The target is a Sel1 repeat family protein from Hyphomicrobiales.

Target sequence: MGQSQAFTQDREPELNFFEMGINYSCGRQVTADLIEAHKWFNIAAMRGDLEAARRRQEIASEMSAFEIAAAQRRAREWLSVH

Starting minibinder sequence: MLTEKEEFVYFLMVLGISKKKAEEIYSGKSPDNKELKEEFMSRLKEDGELTRAEIEATAKENQ

All structures and binding outcomes here are computed predictions, not measurements.

## Round 1

Does L36Y hurt binding?

Result: Yes, predicted binding suffers greatly. In the binder's helix 3, L36 rests against target A65 and A69. With tyrosine there, no reliable bound arrangement emerges. The ring may be too bulky for such a close approach to two alanines. The starting sequence remains the working design.

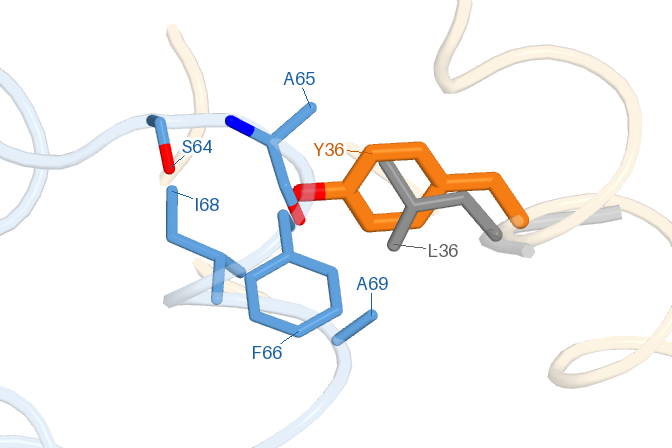
L36Y near target A65, F66 and A69, with the old side chain gray, the new one orange and target residues blue. Only one of the repeated predictions is pictured each time, with dashes for its possible hydrogen bonds; only those that persist from model to model count as bonds in the text.

## Round 2

Good or bad for binding: L50K+E54Q?

Result: Bad, by a wide predicted margin. Both positions lie in binder helix 3, where L50 leans on target M46 and E54 only grazes it. The variant cannot be placed with confidence. A charged lysine is plausibly a poor partner for methionine, but either mutation could be responsible, and neither is kept.

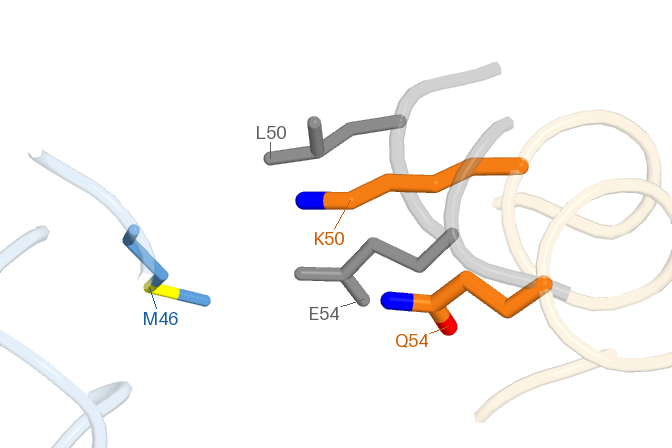
L50K+E54Q beside target M46.

## Round 3

What is the verdict on G16S: a help, a hindrance, or neither?

Result: A hindrance to predicted binding. G16 sits in the loop after binder helix 1, lightly brushing target Q57 and A60. Serine leaves the binding arrangement uncertain. Glycine fits tight spaces and allows backbone angles that other residues resist, and either property may matter here.

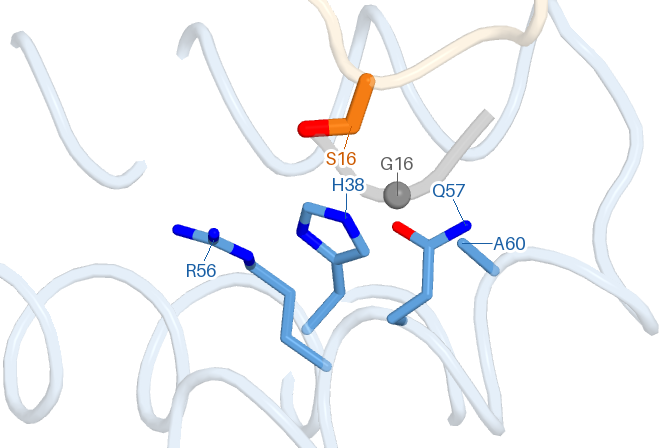
G16S with target H38, R56, Q57 and A60.

## Round 4

How does V14P+I17R affect recognition of the target?

Result: Predicted recognition suffers badly. Binder V14, in helix 1, makes a backbone hydrogen bond to target R56, while loop residue I17 lies against target I68. The variant yields no convincing complex. Proline could distort the helix, and arginine would bring charge to a nonpolar contact, but their effects cannot be separated.

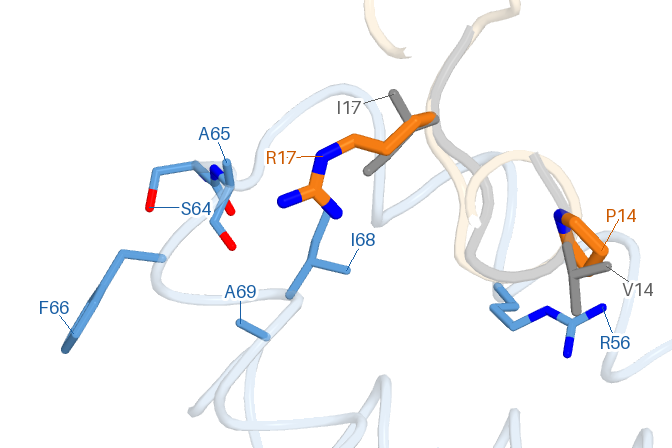
V14P+I17R near target R56, A65 and I68.

## Round 5

Does V14T make the binder–target association less stable?

Result: Yes, the modelled association is less stable. The backbone hydrogen bond from binder V14 to target R56 disappears, and T14 only skims target N42 and R56. Threonine has nearly valine's shape, with a hydroxyl replacing a methyl. That polarity may move the helix end enough to break a bond the side chain does not itself make.

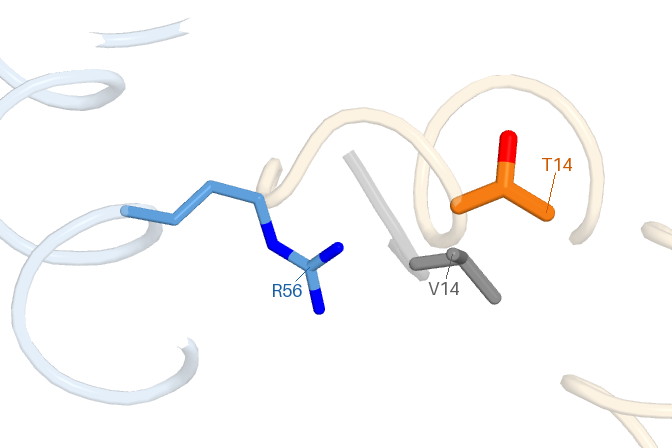
V14T beside target R56.

## Round 6

If we introduce G16Y+L36F, should we expect the binder to improve?

Result: No, expect a steep decline. Aromatic rings replace the binder's glycine near target Q57 and A60 and its leucine against target A65 and A69, and no dependable placement is found. Crowding at either site would fit the earlier single mutations at these positions.

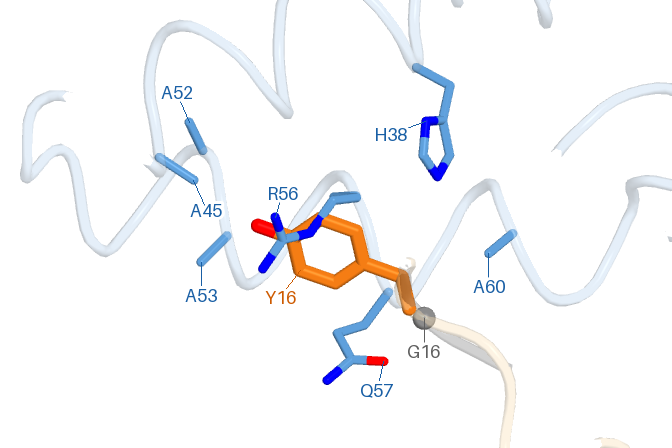
G16Y among target H38, R56, Q57 and A60.

## Round 7

Does G16L+S42W hurt binding?

Result: Yes, computed binding is far worse. Binder S42, in helix 3, has only glancing contact with target R76, as G16 does with target Q57 and A60. The larger side chains give no trustworthy complex. Since even serine is unfavorable at position 16, leucine is a reasonable suspect, though tryptophan may contribute.

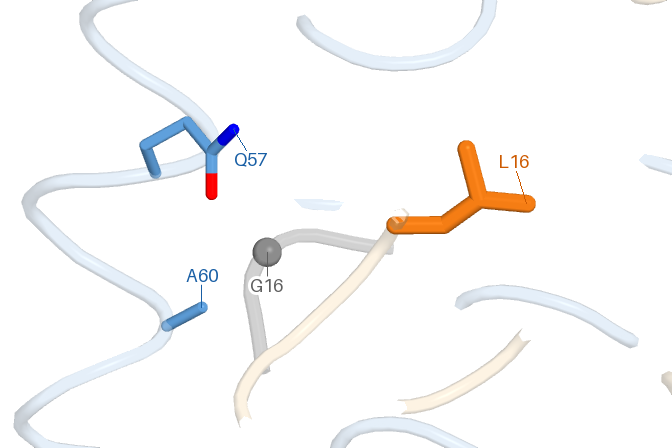
G16L beside target Q57 and A60.

## Round 8

Good or bad for binding: I17M+L36R?

Result: Bad, with a large predicted loss. Binder I17 and L36 cover a nonpolar patch made of target I68, A65 and A69, and the variant has no well-defined position on the target. Methionine preserves the nonpolar character, so arginine's length and charge seem the likelier problem, although neither mutation is tested alone.

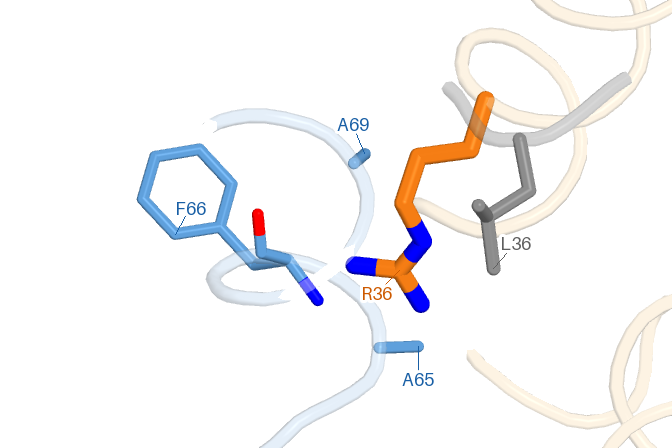
L36R near target A65, F66 and A69.

## Round 9

Is G16K+E46V a help, a hindrance, or neither for binding the target?

Result: A major hindrance in the prediction. Binder E46, in helix 3, forms a salt bridge with target R76 that valine cannot make. Lysine meanwhile puts a long, charged side chain in the loop by target Q57 and A60. Either could explain why the variant finds no reliable fit.

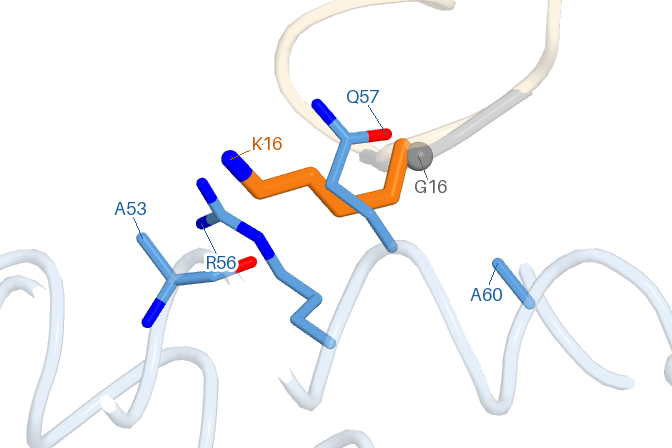
G16K with target A53, R56, Q57 and A60.

## Round 10

What does G16N do to recognition of the target?

Result: Modelled recognition suffers severely. The binder glycine's faint contacts with target Q57 and A60 give way to an uncertain complex. Asparagine often substitutes for glycine in turns with unusual backbone angles, so this outcome suggests that the site may simply lack room for a side chain.

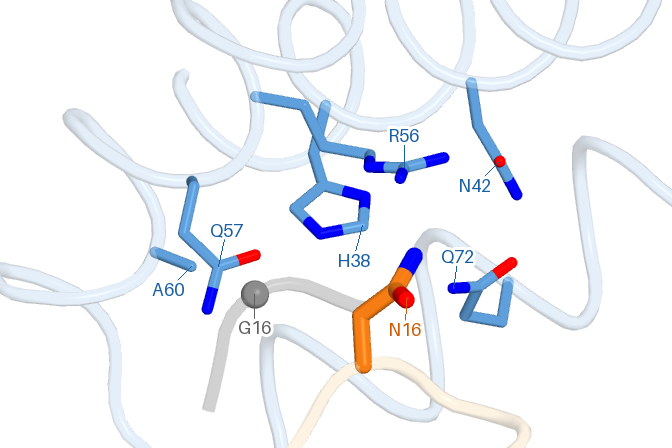
G16N among target H38, R56, Q57 and A60.

## Round 11

Does L50V make the binder–target association less stable?

Result: No, the association is predicted to become more stable. Binder V50 keeps leucine's contact with target M46, and binder D47, one turn away in helix 3, now meets M46 too. The shorter nonpolar side chain may let the helix settle differently against the methionine. L50V enters the working design.

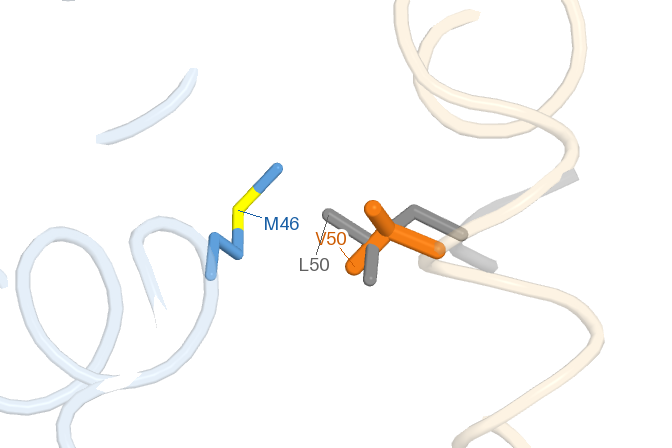
L50V beside target M46.

## Round 12

If we introduce E35V, should we expect an improvement?

Result: No, expect a large decline. In the working design with V50, binder E35 in helix 3 forms a salt bridge with target R73. Valine scarcely reaches target A69 and R73. It appears to give up glutamate's reach and charge without adding useful packing, so E35 stays.

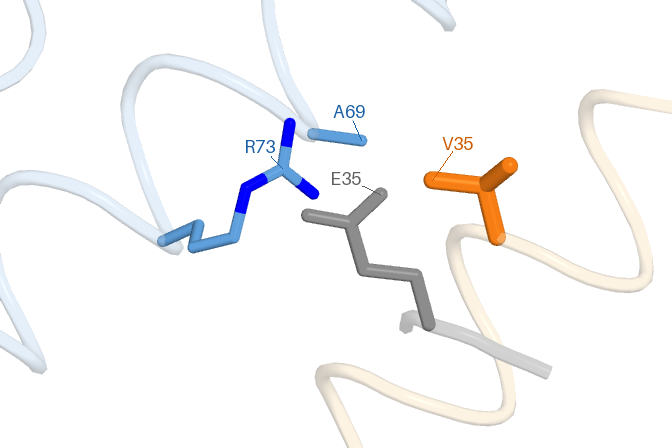
E35V near target A69 and R73.

## Round 13

Does E54Q on its own hurt binding?

Result: Yes, predicted binding falls sharply. Binder E54, marginal in the starting complex, forms a salt bridge with target R56 in the working design. With glutamine, the binder cannot be reliably positioned. The two side chains are similar in size, which points to the negative charge as the important feature.

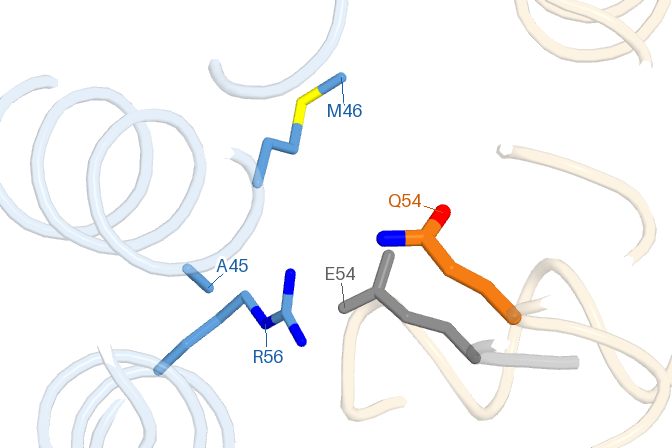
E54Q with target A45, M46 and R56.

## Round 14

Good or bad for binding: D32E+L36F?

Result: Bad, and the computed drop is large. In binder helix 3, D32 lies against target F66 and L36 against target A69. Both side chains grow, and no credible complex results. The pair does not isolate a cause, but it fits the idea that position 36 has little room beyond what leucine fills.

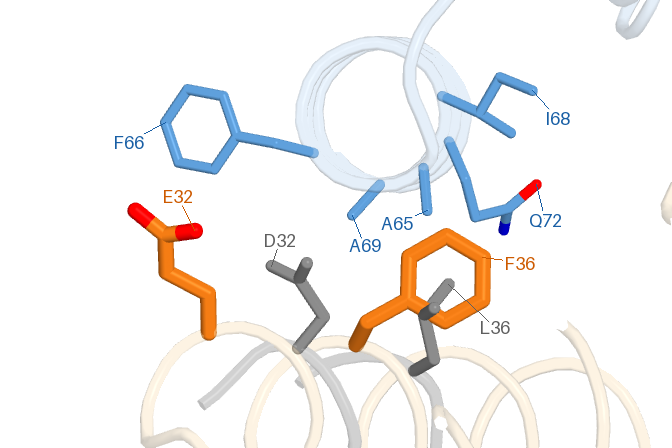
D32E+L36F near target A65, F66 and A69.

## Round 15

What is the verdict on V14E+L15W: a help, a hindrance, or neither?

Result: A hindrance to expected binding. These helix 1 positions keep their backbone hydrogen bonds, 14 to target R56 and 15 to target H38. W15 still contacts target I68 and Q72 but loses leucine's packing against H38.

The binder also shifts. Its L36 moves from target A69 to A65 and F66, and its E39 leaves target Q72 and replaces binder E35 as the salt bridge partner of target R73. Tryptophan's bulk may drive this, though glutamate could share the blame. Neither mutation is kept.

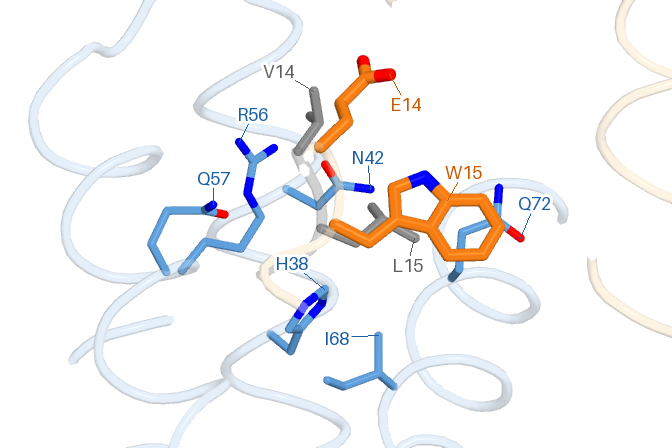
V14E+L15W among target H38, R56, I68 and Q72.

## Round 16

How does R43I affect the binder's recognition of the target?

Result: Predicted recognition improves greatly. In the working design, R43 of binder helix 3 rests on target M46, whereas I43 sits against target A69 and Q72. A compact nonpolar residue probably suits this surface better, and it removes a positive charge from the vicinity of target R73 and R76.

Elsewhere, binder L36 moves from target A69 to A65 and F66, and binder E39 loses contact with target Q72. Binder E35 trades its salt bridge with target R73 for packing against F66, so that bridge appears dispensable here. R43I joins L50V in the working design.

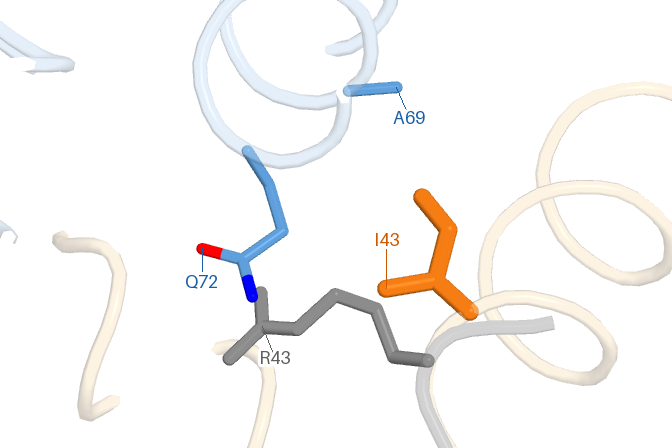
R43I beside target A69 and Q72.

## Round 17

Does I43F+T51Y make the association less stable?

Result: No, the modelled association becomes more stable. Binder F43 retains the contacts with target A69 and Q72 and adds R73. Farther along helix 3, T51 hardly reaches target M46, but Y51 fits against target N42, M46 and Q72 and hydrogen bonds to N42 and Q72. Binder F11 loses its contact with target Q72.

Tyrosine seems well matched to this site, offering a ring to the methionine and a hydroxyl to the amides. Both mutations add contacts, so neither gets sole credit, and both enter the working design.

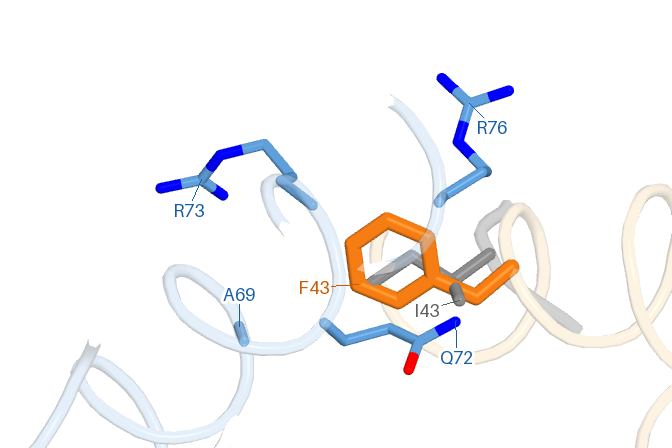
I43F with target A69, Q72, R73 and R76.

## Round 18

If we introduce E39Q, should we expect the binder to improve?

Result: No, expect no meaningful change. Binder E39, in helix 3, forms a salt bridge with target R73, and Q39 makes a hydrogen bond to the same residue. A neutral polar partner seems sufficient here, in contrast to the same substitution at binder position 54. The working design keeps E39.

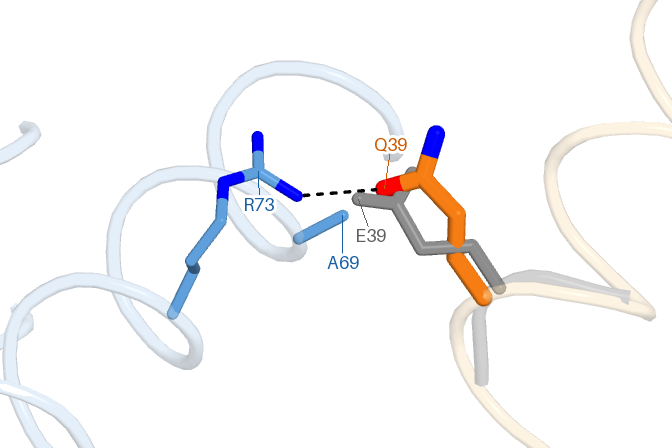
E39Q near target A69 and R73.

## What the predictions favor

The best design carries R43F+L50V+T51Y and is predicted to bind far better than the starting one, with a confidently modelled interface.

Final sequence: MLTEKEEFVYFLMVLGISKKKAEEIYSGKSPDNKELKEEFMSFLKEDGEVYRAEIEATAKENQ

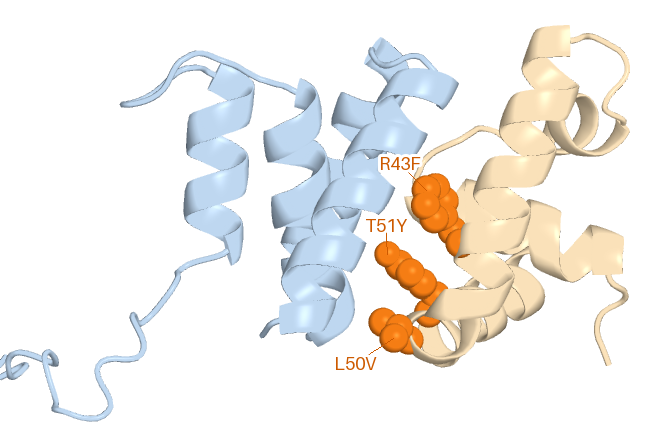
The whole final complex, with the target pale blue, the binder pale orange and the side chains that differ from the start as orange spheres.

At the end of binder helix 1 and in the following loop, the predictions favor the original residues. Binder M13, V14 and L15 make backbone hydrogen bonds to target Q57, R56 and H38, respectively, while the aliphatic side chains of L15 and I17 cover target I68. Glycine is preferred at position 16, despite its minimal contact.

Along helix 3, they favor nonpolar and aromatic side chains sized to each site: L36 against target A65 and F66, F40 against target I68 and A69, and a compact V50 on target M46. Position 43 does better with a hydrophobic residue than with arginine, and best as phenylalanine alongside Y51, which hydrogen bonds to target N42 and Q72.

Around this core, the favored design offers acids to the target's arginines, pairing binder E54 with R56 and binder E46 and D47 with R76. Binder D32 and E35 rest on target F66, and position 39 can meet target R73 with either glutamate or glutamine. The predictions argue against replacing binder G16, putting threonine at 14, placing an aromatic residue or arginine at 36, shortening E35 to valine, or neutralizing E54.